The target was the UPF0235 protein AUJ68_02395 from Candidatus Woesearchaeota, or possibly one domain of it. Its site combined an exposed strand edge with a hydrophobic surface where the strands met the end of a helix.

The target sequence: MAKLSGRRFAIMARPGASKTMLLGYDEARKAFRVAIAAPPDKGKANVELEQFLSKFLGAKVRVVAGASSRKKMLELSG

The starting binder, a nanobody: QVQLQESGGGLVQAGGSLRLSCAASGQTNRYESQGWFRQAPGKEREFVALILVTELITYYADSVQGRFTISRDNAETTVYLQMNSLKPEDTAVYYCAAVNWQYMEVADAWVYWGQGTQVTVSS

Backbone model:
């Protein structure tokens, strides 16, 4: 739907975790903290993150900025 | 916008139970999830539980899995957190949260927070 399409939000990623899960909220960065159960390979961590958040939000999301950084920008592709 | 009001906090002995409530008002049909985070002094605000408002699917932090139950009243926009088998490490201010994708016109403001309710678990 157009009203959800292109909306963006930030997360703080913690890759190399044993389980993908929501950890908390980073007040200074206005971003949710997310643990990612994926190897240090940055491409695999981003795929795992996208899959987790798509299930969590009930909508398709993609990493659109910060693919190789801890602070990542995601976009709903509704 | 969305306003959130928590209630039900207090002092309880370890092993005891408490039930928190979070009433949402304003544009309450425009968020996809509602839930709870908590913050102890000197620590980061951590995730506790979340419920998807349409599918009623629940998510819990590992530290509370099996002890806490989040639920939502279908007739009201109120979310509850039943906290059983409480431990001193559950001591924190508990914040209600609503995730609002439909109102993310400001890039950094995609979540609404309540004012918080104190939960203290004594040993």
């Amino acid at each position: 739907m157009a009203k959800l399409s292109g909306r963006r939000f930030a997360i703080m990623a913690r890759p190399g975790a044993s389980k993908t899960m929501l950890l908390g909220y980073d007040e200074a960065r206005k971003a949710f903290r997310v643990a990612i159960a994926a190897p240090p390979d940055k491409g695999k961590a981003n795929v795992e993150l996208e899959q987790f958040l798509s299930k969590f939000l009930g909508a398709k999301v993609r990493v659109v900025a910060g693919a190789s950084s801890r602070k990542k920008m995601l976009e709903l592709s509704g | 916008q969305v306003q959130l009001q928590e209630s039900g906090g207090g002092l309880v002995q370890a092993g005891g139970s408490l039930r928190l409530s979070c009433a949402a008002s304003g544009q309450t049909n425009r968020y996809e999830s509602q839930g709870w985070f908590r913050q102890a002094p000197g620590k980061e605000r951590e995730f506790v539980a979340l419920i998807l408002v349409t599918e009623l699917i629940t998510y819990y932090a590992d530290s509370v899995q099996g002890r806490f139950t989040i639920s939502r009243d279908n007739a009201e926009t109120t979310v509850y957190l039943q906290m059983n088998s409480l431990k001193p490490e559950d001591t924190a201010v508990y914040y209600c949260a609503a995730v609002n994708w439909q109102y993310m016109e400001v890039a950094d403001a995609w979540v609404y927070w309540g004012q918080g309710t104190q939960v203290t678990v004594s040993s």

Numbering ran sequentially along each chain, without an antibody scheme. All structures and effects on binding came from computer prediction, and none from the bench.

At the start, the binder's framework residues Arg45 and Phe47 paired their backbones with target Tyr25 and Leu23. In CDR2, Leu50 and Tyr59 lay against target Phe56, while CDR3 covered target Phe9, Tyr25, Phe32, Leu57 and Leu76.

The first step put leucine in place of the binder's Trp101 and tryptophan in place of Met104, and ranked far worse. Trp101 had rested on target Phe9, Leu57 and Leu76, while Met104 had only grazed target Arg7. The variant could not be placed reliably, so neither substitution could be singled out, and the starting design stayed.

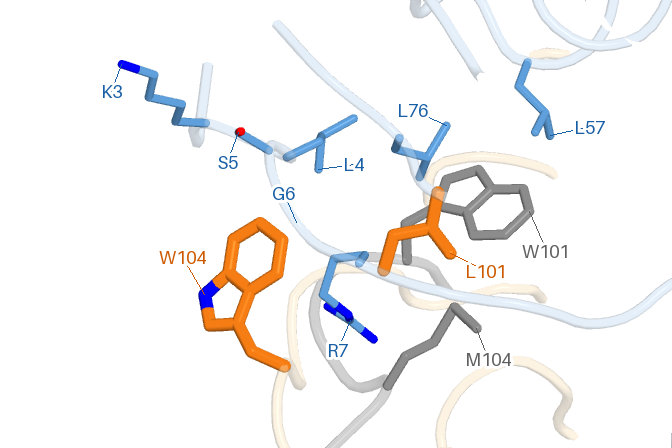
Leucine at binder position 101 and tryptophan at 104 near target Arg7, Leu57 and Leu76, with old side chains gray, new ones orange and target residues blue. These views use one predicted model apiece and draw its polar contacts as dashes; the description keeps to bonds found in a majority of the models.

Next came histidine in place of Glu32, arginine in place of Gln102 and isoleucine in place of Trp110, which the calculation favored. The binder's new CDR1 histidine brushed target Leu57, and Arg102, like the glutamine, scarcely reached target Leu4 and Arg7. Ile110 gave up the tryptophan's packing on target Phe9 and Phe32. These contacts did not explain the gain, but all three substitutions entered the current lead.

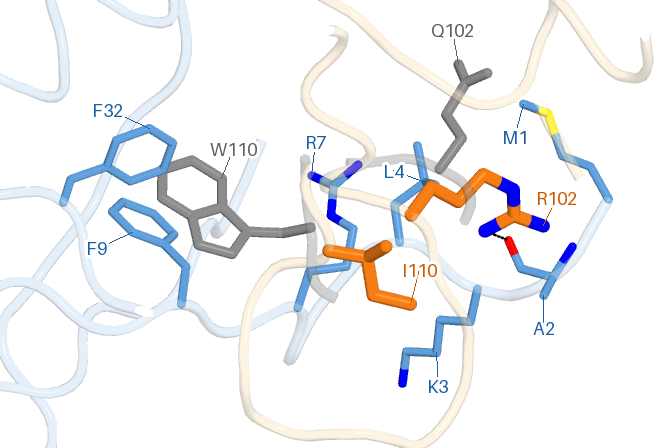
Isoleucine at binder position 110 and arginine at 102, with target Leu4, Arg7, Phe9 and Phe32.

Isoleucine in place of Leu52, with phenylalanine in place of Tyr59, ranked worse. Phe59 still lay on target Phe56 but, lacking a hydroxyl, lost the hydrogen bonds to the backbone of target Lys55 and Phe56. Ile52 remained marginal, and binder Trp101 gained target Phe32. Losing polar contact with the helix may have contributed.

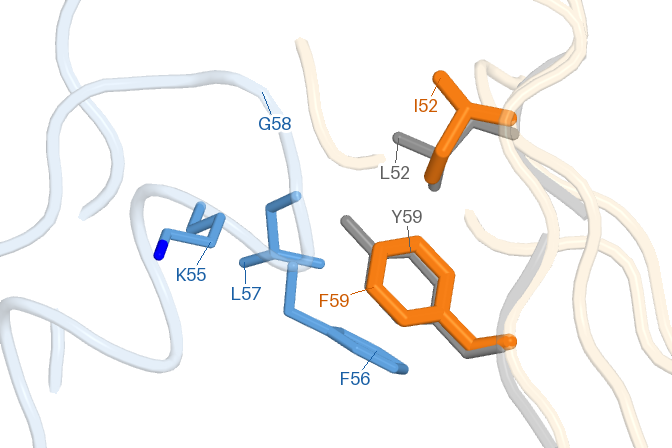
Phenylalanine at binder position 59 and isoleucine at 52, beside target Lys55, Phe56 and Leu57.

The calculation disfavored serine in place of Arg102 together with valine in place of Ala107. Ser102 turned a glancing contact into a backbone hydrogen bond with target Arg7, and Val107, previously out of reach, skimmed target Arg7 and Arg8. Nothing in those contacts accounted for the decline.

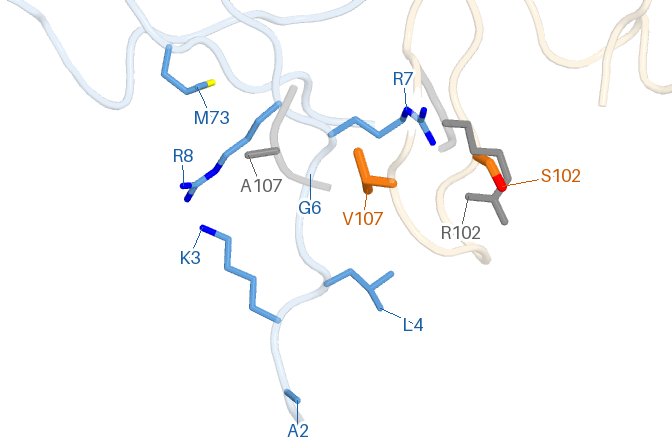
Serine at binder position 102 and valine at 107, near target Leu4, Arg7 and Arg8.

Tyrosine in place of Leu50 and leucine in place of Asp108 were predicted to be deleterious. Tyr50 met target Phe56 as leucine had, so the larger ring found no new partner. Leu108 came just within reach of target Arg8, and binder Asp62 lost its packing on target Met21.

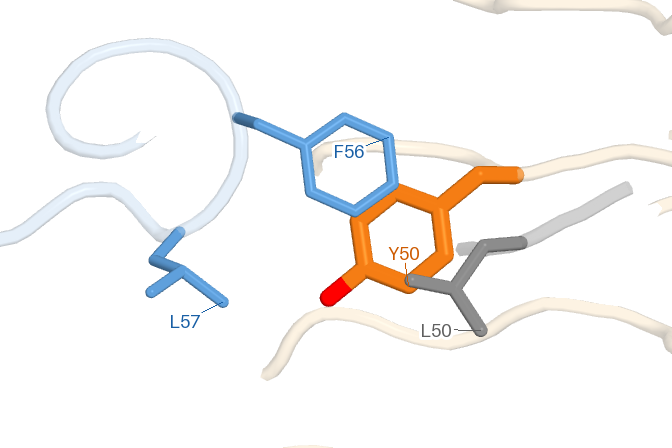
Tyrosine at binder position 50, with target Phe56 and Leu57.

With phenylalanine in place of Trp101 and asparagine in place of Asp108, the design ranked worse. In the current lead, Trp101 lay on target Leu76. Phe101 added target Phe9 and Leu57 and a backbone hydrogen bond to target Arg7, while Asn108 grazed target Arg8. More contacts did not ensure a better prediction.

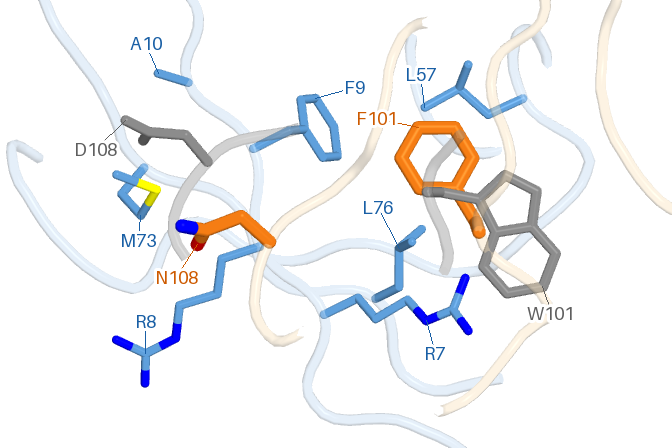
Phenylalanine at binder position 101 and asparagine at 108, among target Arg7, Arg8, Phe9, Leu57 and Leu76.

The seventh step combined histidine in place of Tyr59, tyrosine in place of Ala109 and isoleucine in place of Val111, and was strongly disfavored. Tyr59 had gripped the target's helix, Val111 had sat against target Tyr25 and Phe32, and Ala109 had had no stable partner. No dependable binding geometry emerged. Disturbing two contact regions at once was a possible cause.

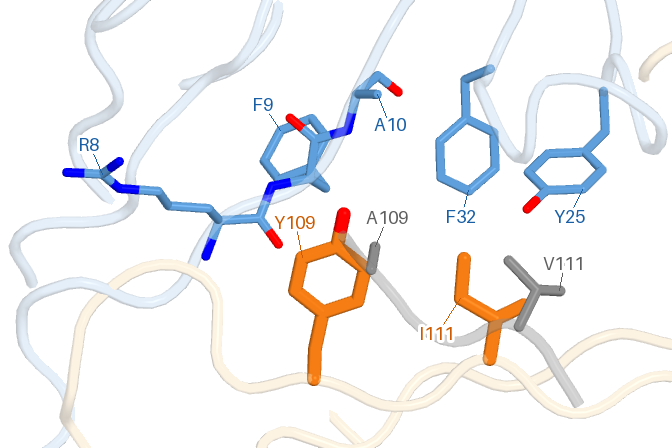
Tyrosine at binder position 109 and isoleucine at 111, laid onto the earlier design's pose near target Phe9, Tyr25 and Phe32.

Leucine in place of Trp101, aspartate in place of Met104 and isoleucine in place of Ala109 ranked worse. The binder shifted, and Ile109, previously uninvolved, settled on target Phe9, Leu57 and Leu76. Leu101 left target Leu76 and only skimmed Leu57, while position 104 stayed unengaged. Binder His32 gained hydrogen bonds to the target's backbone, but Asp62 left target Met21. The isoleucine may have competed for the surface that position 101 normally used.

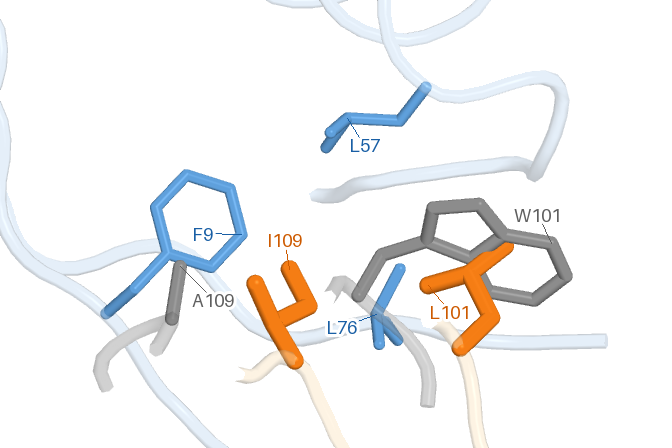
Isoleucine at binder position 109 and leucine at 101 by target Phe9, Leu57 and Leu76, with the old binder laid onto the new pose.

Phenylalanine in place of Leu52 and asparagine in place of Glu55 were predicted to be neutral. Phe52 packed against target Phe56 and Leu57, which leucine had only brushed, and binder position 55 stayed uninvolved. Binder Trp101 traded target Leu76 for Phe32. The extra hydrophobic contact brought no net gain, and the current lead stood.

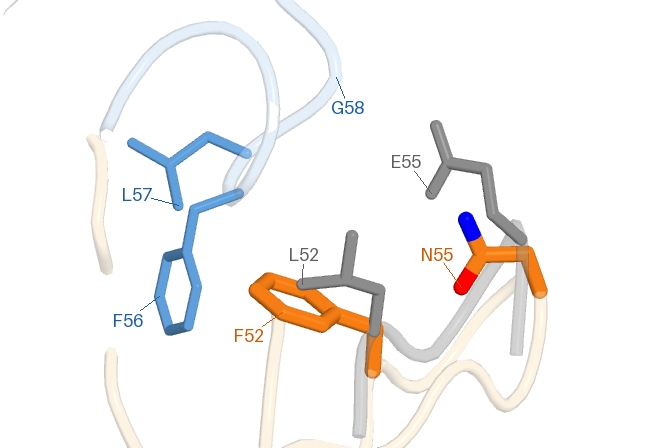
Phenylalanine at binder position 52 and asparagine at 55, near target Phe56, Leu57 and Gly58.

Serine in place of both Leu50 and Leu52 was disfavored by the calculation. Ser50 kept only a trace of the packing on target Phe56, and Ser52 lost its light touch on the helix. Such short polar side chains probably left that hydrophobic surface poorly covered.

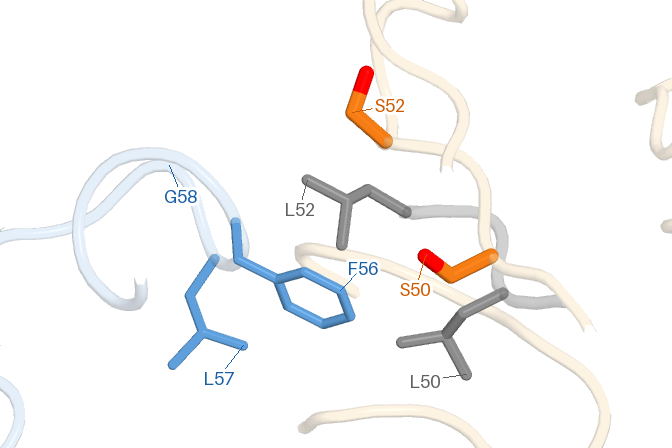
Serines at binder positions 50 and 52, opposite target Phe56 and Leu57.

A worse ranking followed proline in place of Tyr59 and arginine in place of Tyr103. Pro59 stayed on target Phe56 without tyrosine's hydrogen bonds, and Arg103 newly reached target Arg7. The binder moved, gaining CDR3 contacts with target Lys30 and Tyr25 but losing framework contacts, including Arg45's backbone pairing with target Tyr25. Proline, which suits strands poorly, may have unsettled that arrangement.

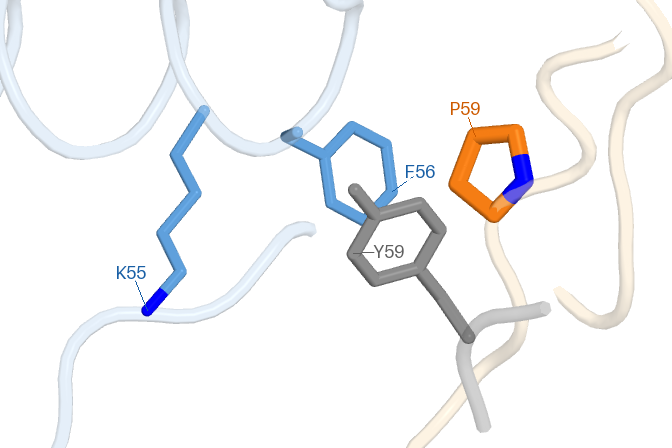
Proline at binder position 59, with target Lys55 and Phe56.

Arginine in place of Leu52 and leucine in place of Val99 were predicted to be beneficial. Arg52 replaced a faint hydrophobic contact with hydrogen bonds to the backbone of target Lys55 and Phe56. Helix ends often expose carbonyl oxygens, which suit arginine's hydrogen-bond donors. Leu99 packed on target Phe32, as valine had. The credit could not be divided, and both joined the current lead.

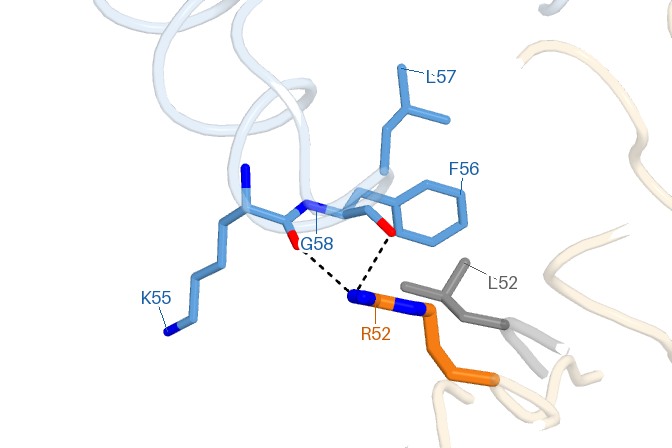
Arginine at binder position 52, beside target Lys55, Phe56, Leu57 and Gly58.

Asparagine in place of Leu99, with leucine in place of both Tyr103 and Ala107, ranked far worse. Asn99 let go of target Phe32, Leu103 merely approached target Ala2 and Leu4, and Leu107 found no partner. Binder Trp101 also lost target Leu57, and Val111 lost target Tyr25. A polar residue at 99 may have loosened the surrounding hydrophobic cluster.

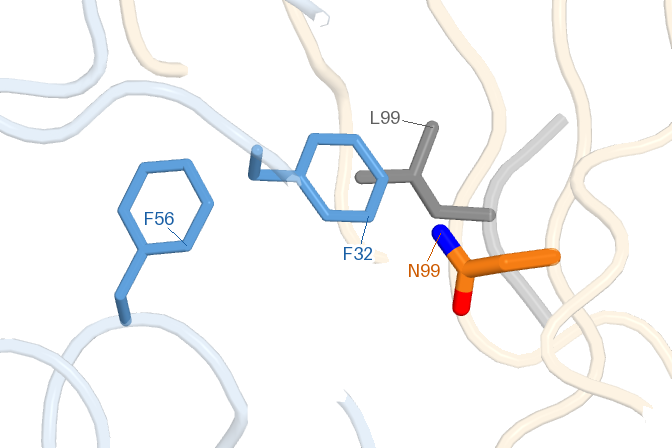
Asparagine at binder position 99, with target Phe32 and Phe56.

Methionine in place of Tyr103 and glutamine in place of Met104 left the ranking about the same. Met103 picked up light contact with target Ser5 and Arg7, while Gln104 gave up methionine's packing on that arginine. This stretch of CDR3 seemed tolerant, and neither substitution was kept.

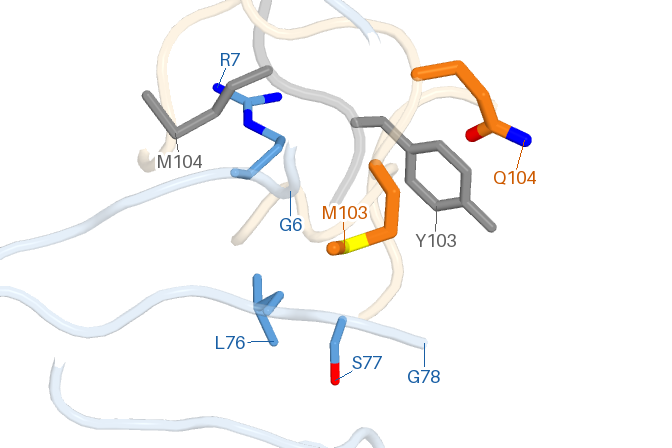
Methionine at binder position 103 and glutamine at 104 near target Arg7, Leu76 and Ser77, with the old binder laid onto the new pose.

Tyrosine in place of Leu50, now with glutamate in place of Leu99, was predicted to be deleterious. Tyr50 kept target Phe56, but Glu99 only grazed target Phe32 and Leu57. Binder Arg52, Tyr59 and Trp101 gained contacts, while His32 lost target Leu57 and Val111 lost target Tyr25. That last loss echoed the asparagine variant, again suggesting that position 99 needed a nonpolar residue.

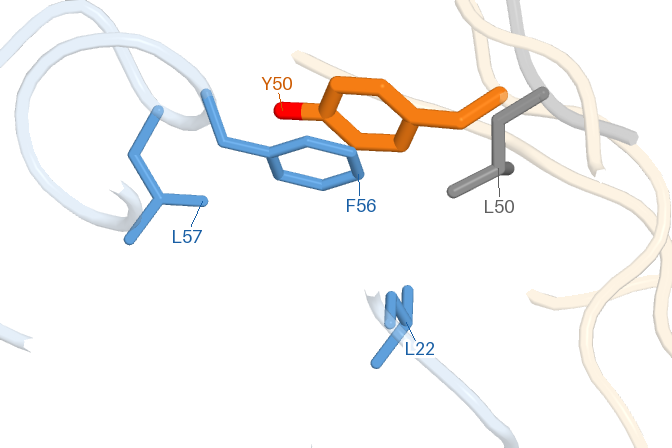
Tyrosine at binder position 50, near target Leu22, Phe56 and Leu57.

The calculation was indifferent to glutamine in place of His32, phenylalanine in place of Tyr59 and glutamate in place of Asp108. Binder Gln32 lost histidine's packing on target Leu57, position 108 stayed unengaged, and Phe59 preserved the contact with target Phe56. Tyr59 made no steady hydrogen bond in the current lead, perhaps explaining why its hydroxyl now seemed dispensable.

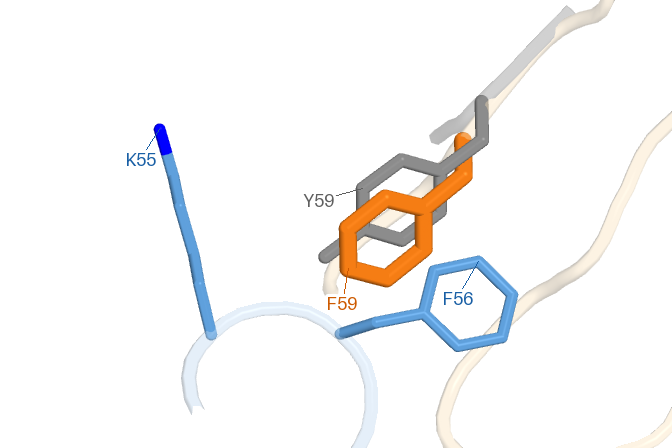
Phenylalanine at binder position 59, next to target Lys55 and Phe56.

Glutamate in place of Asp108 and tyrosine in place of Ile110 ranked level with the current lead. Ile110 had by now settled on target Phe9 and Phe32. Tyr110 kept Phe9 but exchanged Phe32 for packing and a backbone hydrogen bond at target Arg8, apparently an even trade. Glu108 again found no partner, and neither was carried forward.

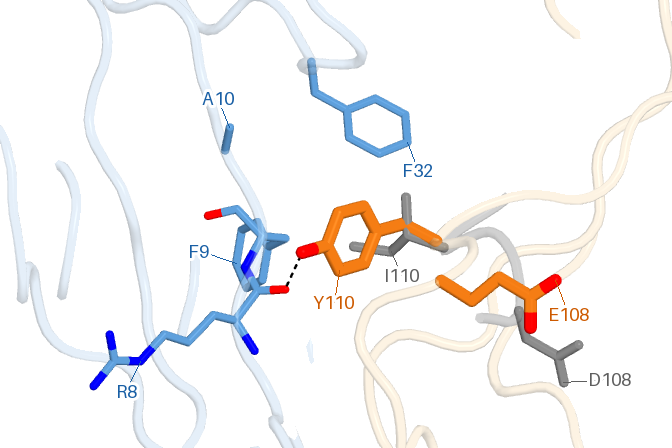
Tyrosine at binder position 110 and glutamate at 108, with target Arg8, Phe9 and Phe32.

Glutamate in place of Arg52, arginine in place of Tyr103 and valine in place of Ile110 were disfavored. Glu52, unable to donate hydrogen bonds through its carboxylate, lost those to target Lys55 and Phe56. The shorter Val110 kept target Phe9 but not Phe32, and Arg103 only brushed target Ser5, Arg7 and Gly78. Either loss could have mattered.

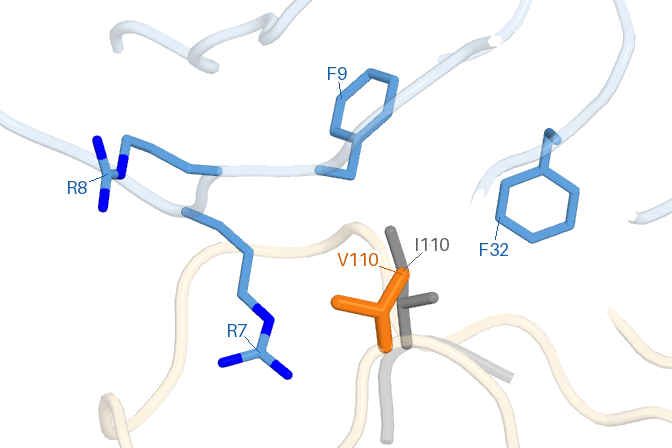
Valine at binder position 110, near target Arg7, Phe9 and Phe32.

Leucine in place of Trp101 with glycine in place of Asp108 ranked better, and both entered the current lead. Leu101 kept target Phe32, Leu57 and Leu76, exchanging Phe56 for Phe9. Previously unengaged, position 108 made a backbone hydrogen bond to target Arg7, as did binder Asn100. Binder Tyr103 settled on target Leu76 and Ser77, although Phe37 lost target Phe32. Glycine's flexibility may have let the loop close around Arg7. Leu101 had fared poorly twice before, with different companions and a different lead, so its value probably depended on context.

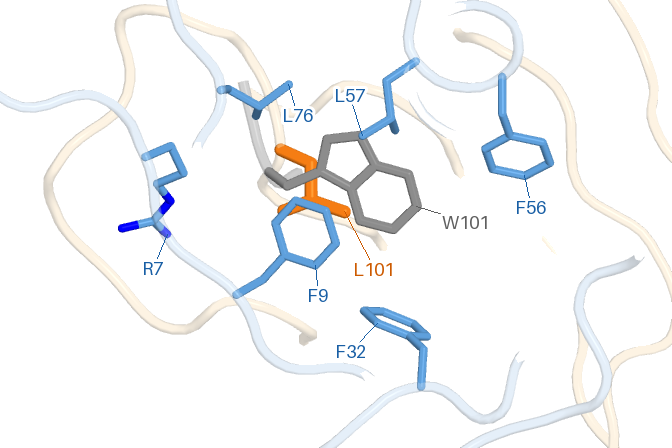
Leucine at binder position 101, among target Arg7, Phe9, Phe32, Phe56, Leu57 and Leu76.

That design was the best overall. It carried His32, Arg52, Leu99, Leu101, Arg102, Gly108 and Ile110, ranked far better than the start, and had a confidently predicted interface.

Its sequence: QVQLQESGGGLVQAGGSLRLSCAASGQTNRYHSQGWFRQAPGKEREFVALIRVTELITYYADSVQGRFTISRDNAETTVYLQMNSLKPEDTAVYYCAALNLRYMEVAGAIVYWGQGTQVTVSS

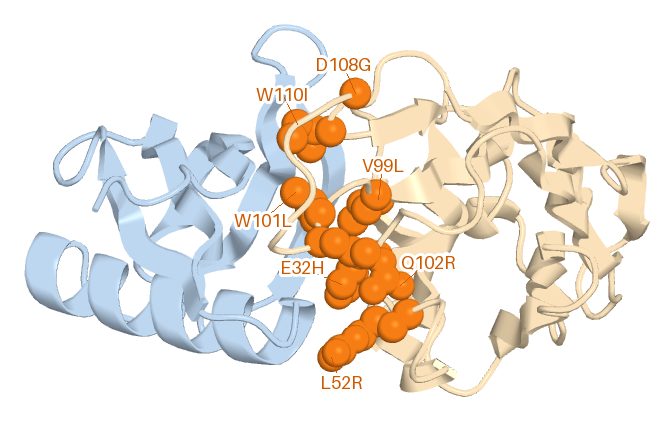
The whole final complex, with the target pale blue, the binder pale orange and side chains that differ from the start as orange spheres.

What the predictions favored, then, began with the framework, which no step edited. Binder Arg45 and Phe47 paired with the target's strand edge, Phe37 and Trp113 lay on target Tyr25, and Glu44 and Asp62 formed salt bridges with target Arg33 and Lys19.

Over target Phe9, Tyr25, Phe32, Leu57 and Leu76, they favored medium-sized aliphatic side chains at binder positions 99, 101, 110 and 111. At the helix, they favored leucine at 50 and an aromatic ring at 59 against target Phe56, with His32 on target Leu57. Arginine at 52 belonged to the favored set, although its hydrogen bonds did not persist in the final model. Around target Arg7, they favored a CDR3 with glycine at 108, making backbone hydrogen bonds through positions 100, 105 and 107 to 109.

The things to avoid were polar residues at binder position 99, serine or tyrosine at 50, acid at 52, histidine or proline at 59, and bulk at 109. Each had appeared only alongside other substitutions, so these cautions remained inferences from predicted rankings.